# Side-chain replacements in a nanobody against an XRE family regulator

A binder at this site had to cover hydrophobic side chains on neighbouring helices while accommodating nearby charges and the polar backbone of a terminal loop. The target was an XRE family transcriptional regulator from Streptomycetaceae, and the binder was a nanobody. All structures were predicted, and all outcomes were computed from their interfaces rather than measured.

Target sequence: MEDLPESVDRHILDHRIILALKAIMDASGCTLHEAIDVFGVRYEQLRRDRPDDFQVSREEYGRNVYT

Starting nanobody: EVQLLESGGGEVQPGGSLRLSCAASGFTFSMYSMSWYRQAPGKQREWVSVIFTNGEAFYAESVKGRFTISRDNAKNTLYLQMSSLRAEDTAVYYCAKIIELDGGRLSLYWGQGTLVTVKP

Predicted structure:
Amino acid sequence: MEDLPESVDRHILDHRIILALKAIMDASGCTLHEAIDVFGVRYEQLRRDRPDDFQVSREEYGRNVYT
Amino acid sequence: EVQLLESGGGEVQPGGSLRLSCAASGFTFSMYSMSWYRQAPGKQREWVSVIFTNGEAFYAESVKGRFTISRDNAKNTLYLQMSSLRAEDTAVYYCAKIIELDGGRLSLYWGQGTLVTVKP
């Protein structure tokens, strides 16, 4: 869980939620809701540590999400 | 409003088969990944399968090789084909949709469930 592929971060930063969840599940063999939890934790870490690497604001993130 | 309505549950003997359906409305079905969960009496709800929008499917280890998730986007319907059923598969089966709460927070929206009972 904590050793996620680098691609997960890129997907989160680029607003590619479906690809991020898929990458988490591929890497970890976890359940869907575990992947959702992992996503949420990493998303907040990235907002804190790398805010300028996001393409959209917090308010805009998730709008028109294809999950 | 989002609605998910499961059907197809029933009683079946071990080794039998059932096909569950989940009729979806209130959202653009083809643009969302969909999943099945189940809850046996006295147990926590557990993940069974997910199908992503590109058609790629993942399964819990306990059901691999026996269950197949599929979808028909023209009919806004999610399916779970269950075969080689065992007593351990007895549960209420729920269809679920990934929803966005705020920002990057995701959760699941649940249907009402359909009961599958595998008799000894």

Numbering is sequential along each chain and follows no antibody scheme. The starting design, the first running best, met the target through its three binding loops (CDR1, CDR2 and CDR3) and framework residues Y37 and W47.

## Trial 1: E56L/G103S

E56L/G103S gave a predicted loss and was dropped. In CDR2, E56 had formed a salt bridge with target K22 while lying near the like charge of D26. In CDR3, G103 had only grazed the target. Leucine cannot form that bridge, but the variant could not be placed reliably, and either replacement may have been responsible.

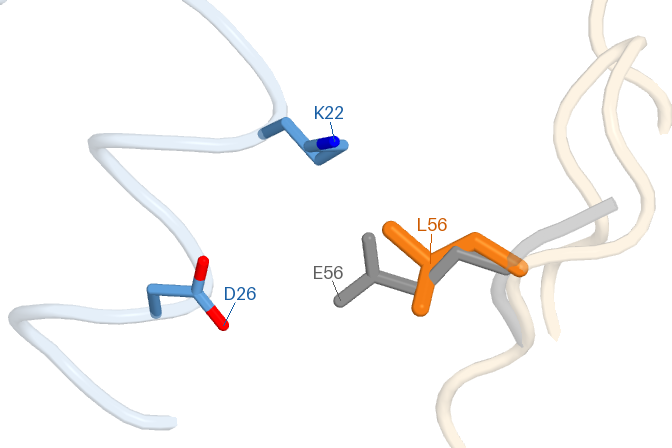
E56L laid onto the earlier pose, with the old side chain gray, the new one orange, and target K22 and D26 blue. These views use one predicted model apiece and draw its polar contacts as dashes; the text counts only contacts that most of the models share.

## Trial 2: F58V

F58V left the prediction essentially unchanged and was not kept. The CDR2 phenylalanine had rested against target K22, M25 and D26. Valine retained K22 and M25, while binder F52 lost contact with M25. The aromatic ring at position 58 thus appeared dispensable.

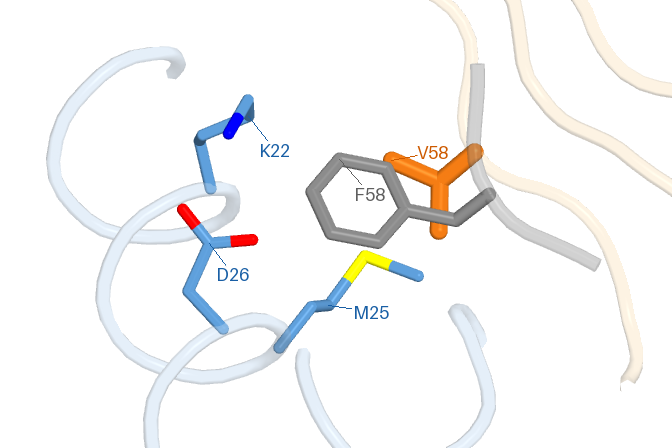
F58V beside target K22, M25 and D26.

## Trial 3: V50F/F58W

A predicted loss followed V50F/F58W, so the starting design stood. In CDR2, V50 had lain against target M25 and L32, and F58 had also met M25. Enlarging both may have crowded that methionine, although no dependable model showed this.

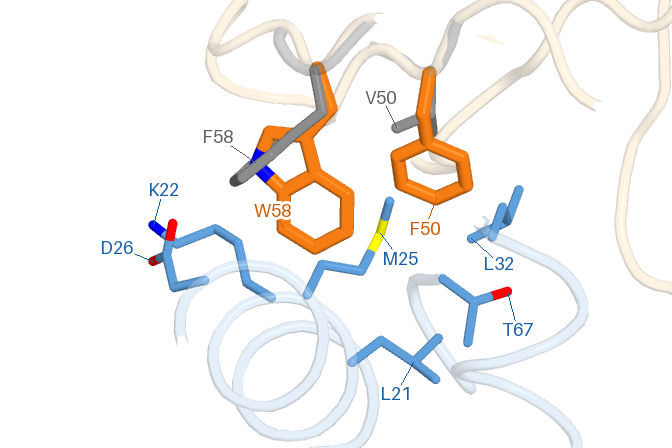
V50F/F58W laid onto the earlier pose, near target K22, M25, D26 and L32.

## Trial 4: I98L/E100A

I98L/E100A produced a predicted gain and became the running best. In CDR3, I98 had contacted target L32 and T67, whereas leucine reached I36. Alanine preserved the contact that E100 had made with target G62. Leucine's branching may have suited the helix better, or removing an unpaired charge may have eased burial; the trial did not separate these effects.

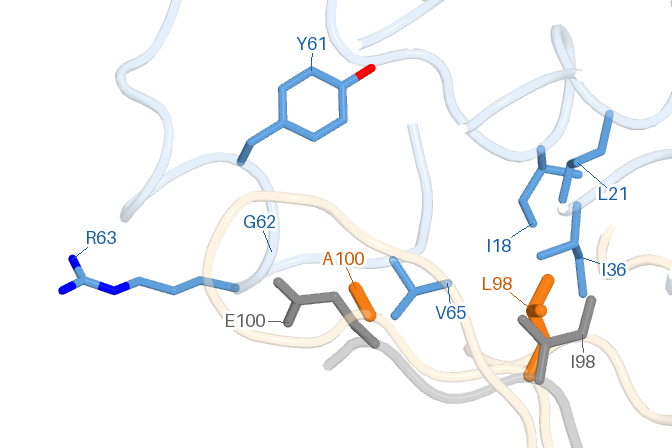
I98L/E100A among target residues including L21, I36 and G62.

## Trial 5: N54S/L106F

N54S/L106F made no appreciable predicted difference and was set aside. Either residue at CDR2 position 54 only brushed target K22. In CDR3, phenylalanine covered the same hydrophobic patch as leucine, target I17, L21, I36 and F39, but binder L98 and A100 lost their contacts with target I36 and G62. The extra bulk seemed tolerated without benefit.

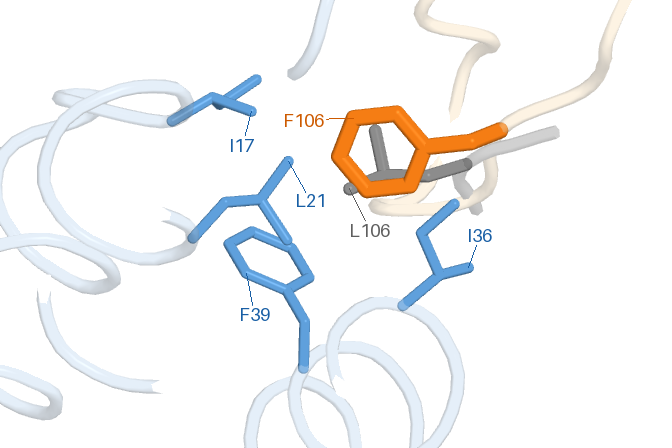
L106F against target I17, L21, I36 and F39.

## Trial 6: L98M/L106R

L98M/L106R brought a large predicted loss and was rejected. Both CDR3 leucines had touched target I36, with L106 covering the wider hydrophobic patch. No reliable pose emerged. Burying arginine's charge among nonpolar side chains was a plausible cause, though methionine may have contributed.

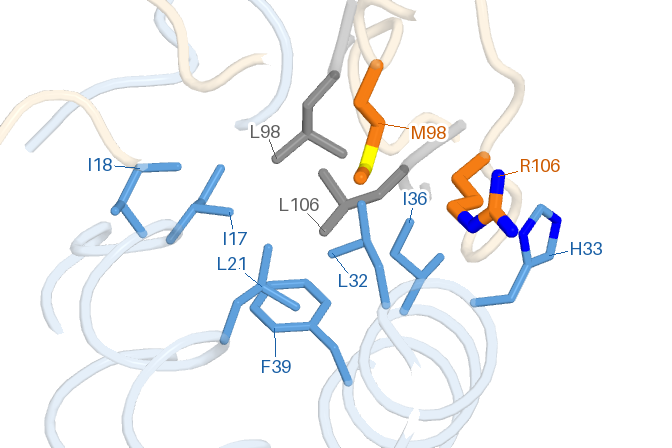
L98M/L106R laid onto the earlier pose, near target I17, L21, I36 and F39.

## Trial 7: E56L/G103S

Applied to the new running best, E56L/G103S again gave a predicted loss and was discarded. Binder E56 had still paired with target K22, and binder G103 had skimmed target Y43, E44 and R58. The variant's placement was uncertain, leaving both the missing charge and reduced loop flexibility as possible explanations.

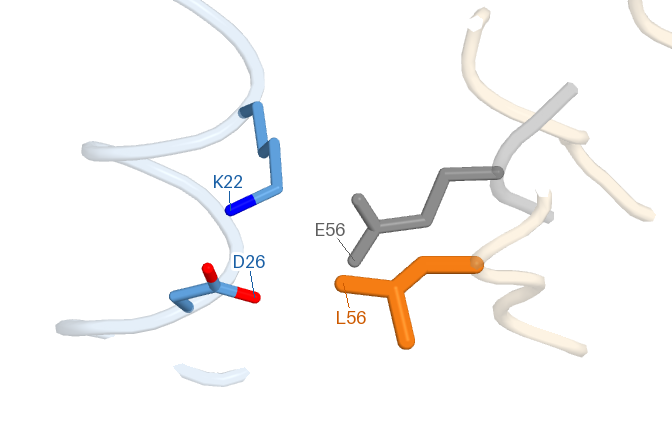
E56L beside target K22 and D26.

## Trial 8: F52V/I99M

F52V/I99M led to a predicted loss and was not adopted. The CDR2 ring of F52 had spanned target I18, L21, K22 and M25, whereas I99 in CDR3 had scarcely reached target V65. Valine was probably too short to cover the same helical surface, but the new contacts were unresolved and methionine's effect was not isolated.

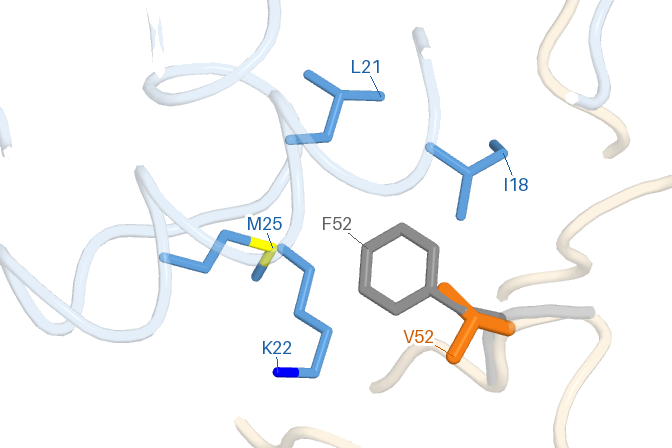
F52V laid onto the earlier pose, against target I18, L21, K22 and M25.

## Trial 9: S35Y

S35Y alone caused a large predicted loss and was rejected. The small CDR1 serine had made only marginal contact with target L32. The variant had no trustworthy pose, suggesting that there was too little room here for a tyrosine ring.

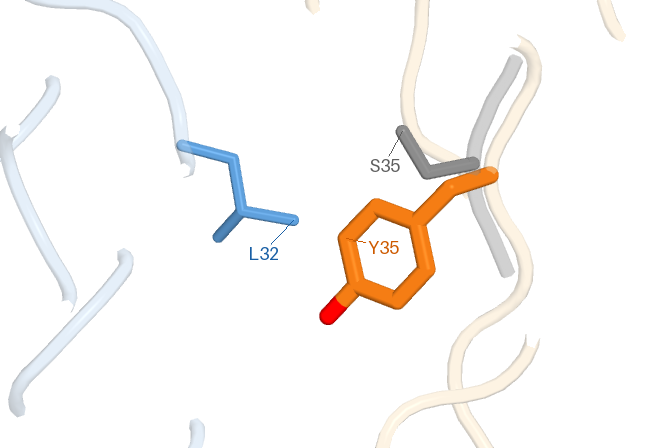
S35Y beside target L32.

## Trial 10: F52W/L108V

With F52W/L108V, the predicted loss was large, and the running best stood. Binder F52 had covered target I18, L21, K22 and M25, while L108 in CDR3 had lightly touched target L32, H33 and I36. Tryptophan may have been too broad or valine too short; the model was too uncertain to tell.

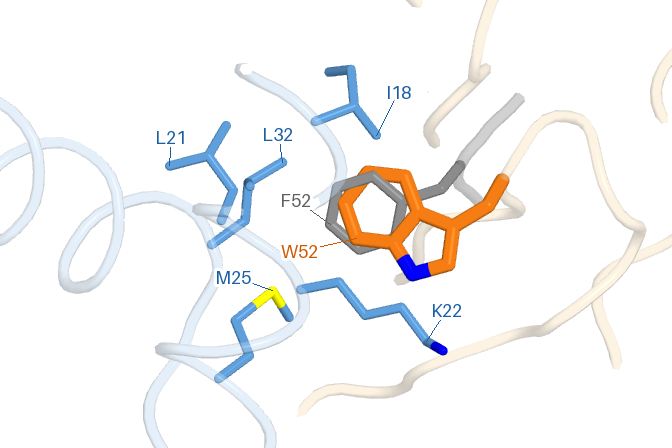
F52W among target I18, L21, K22, M25 and L32.

## Trial 11: V50Y/T53E

V50Y/T53E incurred a large predicted loss and was dropped. In CDR2, V50 had fitted against target M25 and L32, and T53 had just reached target I18. The new contacts could not be established, but a bulky phenol and a carboxylate both seemed poor matches for these hydrophobic neighbours.

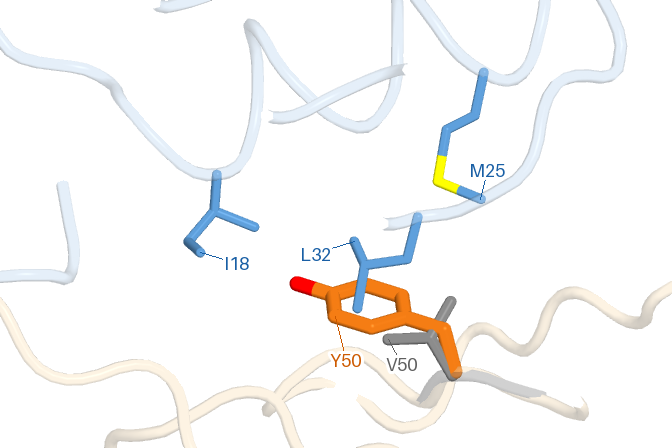
V50Y laid onto the earlier pose, near target I18, M25 and L32.

## Trial 12: S33G/G104D

S33G/G104D also gave a large predicted loss and was discarded. S33 in CDR1 had grazed target I18, and G104 in CDR3 had lain loosely beside target F39, Y43, R58 and Y61. These faint contacts did not explain the result, and no credible pose was obtained. Adding one glycine and removing another may have altered the loops' shapes.

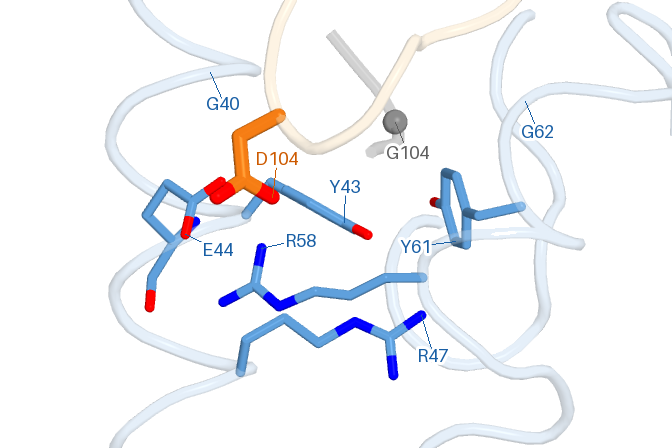
G104D laid onto the earlier pose, near target Y43, E44, R58 and Y61.

## Trial 13: F58V/I99V

F58V/I99V yielded a large predicted gain and became the running best. Binder V58 kept target K22 and M25 but released D26, and V99 made no stable contact where isoleucine had brushed target V65. Binder E56 lost both its salt bridge to target K22 and its unfavourable proximity to D26. These changes did not readily explain so large a gain. F58V had been neutral in the starting design, which hinted at an indirect effect of I99V or a dependence on the other replacements.

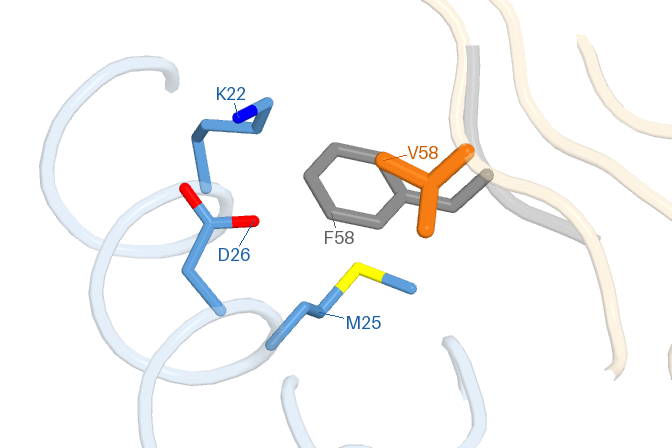
F58V alongside target K22, M25 and D26.

## Trial 14: T53S/L98I

A large predicted loss accompanied T53S/L98I, and neither replacement was kept. Binder position 53 exchanged packing against target I18 for a hydrogen bond to the T67 backbone. Binder position 98 gave up target I36 and T67 for glancing contacts with L32 and Y66. The new bond apparently could not offset the packing lost at the two positions.

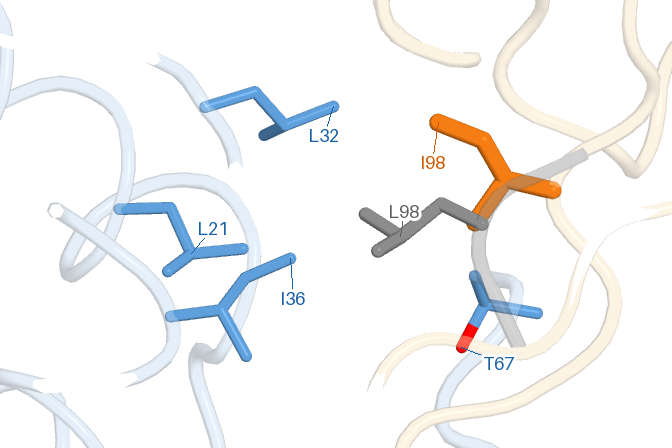
L98I among target L21, L32, I36 and T67.

## Trial 15: S33K/F52Y

S33K/F52Y resulted in a large predicted loss and was rejected. Binder S33 had hydrogen-bonded to the backbone of target T67, and binder F52 had lain across target I18, L21, K22 and M25. Without a convincing pose, crowding by lysine and burial of the tyrosine hydroxyl both remained possible causes.

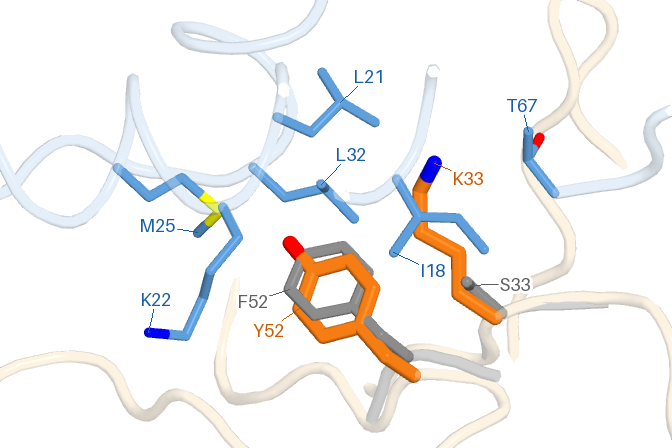
S33K/F52Y laid onto the earlier pose, near target I18, L21, K22, M25 and T67.

## Trial 16: Y32R/V58I

Y32R/V58I gave a predicted gain and was carried forward. In CDR1, tyrosine had leaned on target Y66, whereas arginine hydrogen-bonded to target T67 and the V65 backbone. Binder I58 kept target M25 but not K22, which regained its salt bridge with binder E56. Arginine's reach and hydrogen-bond donors plausibly suited the terminal loop, although either replacement could have supplied the gain.

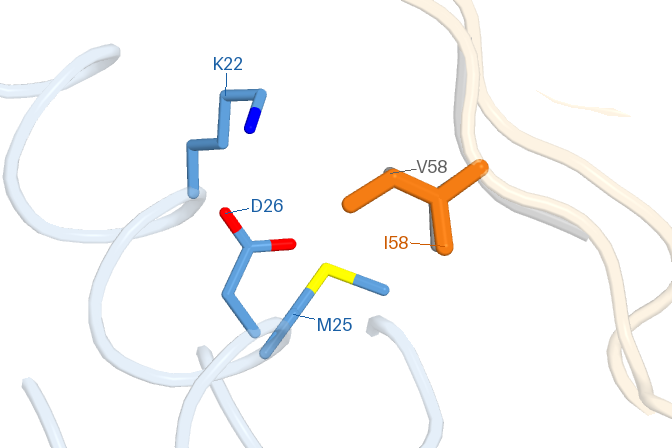
V58I beside target K22, M25 and D26.

## Trial 17: R32Y/T53L

R32Y/T53L produced a large predicted loss and was not retained. Binder Y32 made no lasting contact in place of arginine's bonds to target V65 and T67. Binder L53 kept threonine's contact with target Y66 and added T67, but binder M31 and S33 lost their hydrogen bonds to the T67 backbone. Disruption of this polar network probably outweighed the added packing.

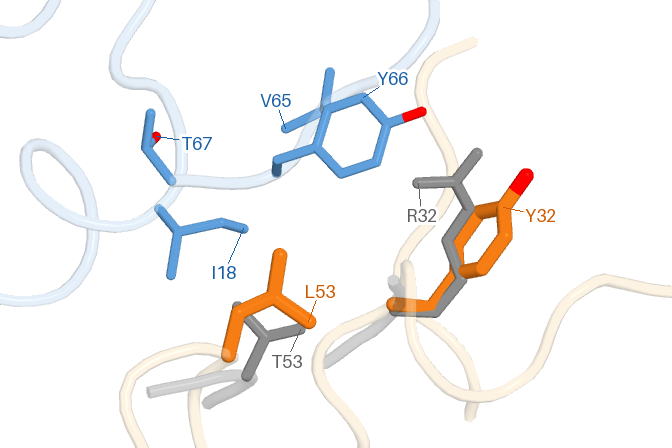
R32Y/T53L near target I18, V65, Y66 and T67.

## Trial 18: D102G

D102G brought a predicted gain and became the running best. The CDR3 aspartate had only skimmed target R63, and glycine similarly skimmed Y61. However, neighbouring binder G103 gained a backbone-to-backbone hydrogen bond with target Y61. Glycine's flexibility may have allowed the loop to make this bond.

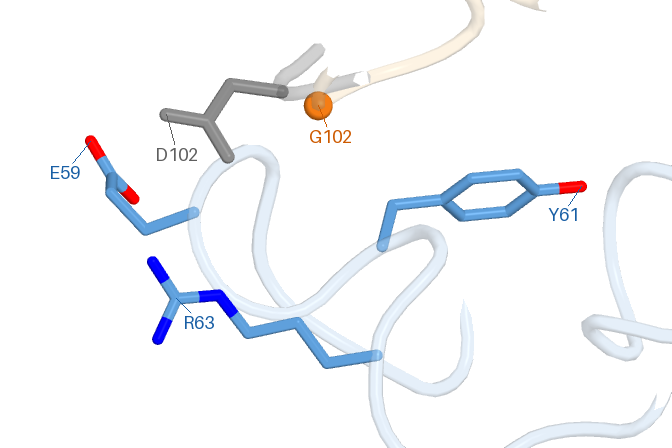
D102G near target E59, Y61 and R63.

## The resulting design: Y32R/F58I/I98L/I99V/E100A/D102G

The best design overall combined the replacements retained from trials 4, 13, 16 and 18. It showed a large predicted gain over the start, with a confidently modelled interface.

Final nanobody: EVQLLESGGGEVQPGGSLRLSCAASGFTFSMRSMSWYRQAPGKQREWVSVIFTNGEAIYAESVKGRFTISRDNAKNTLYLQMSSLRAEDTAVYYCAKLVALGGGRLSLYWGQGTLVTVKP

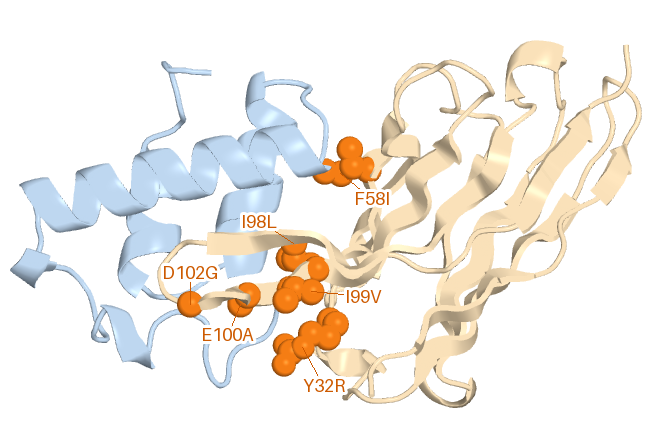
The final complex, with the target pale blue, the binder pale orange, and side chains that differ from the start as orange spheres.

The predictions favored closely fitted hydrophobic side chains against the target's helices. Binder V50 and I58 covered target M25, binder F52 met target I18 and K22, and binder L98 and L106 shared target L21 and I36. Framework W47 and Y37, which were never varied, engaged target M25, T31, L32 and H33. Beside this surface, glutamate at binder position 56 paired with target K22.

Along the target's terminal loop, the predictions favored hydrogen bonding: binder M31, R32 and a small S33 held target T67, R32 also reached V65, and glycine at binder position 102 accompanied a backbone bond to target Y61. The clearest thing to avoid was a bulky ring at binder position 35. Paired replacements argued less directly against aromatic residues at 50, departures from phenylalanine at 52 or leucine at 98, charge at 104 or 106, and changes to binder S33, T53 or E56.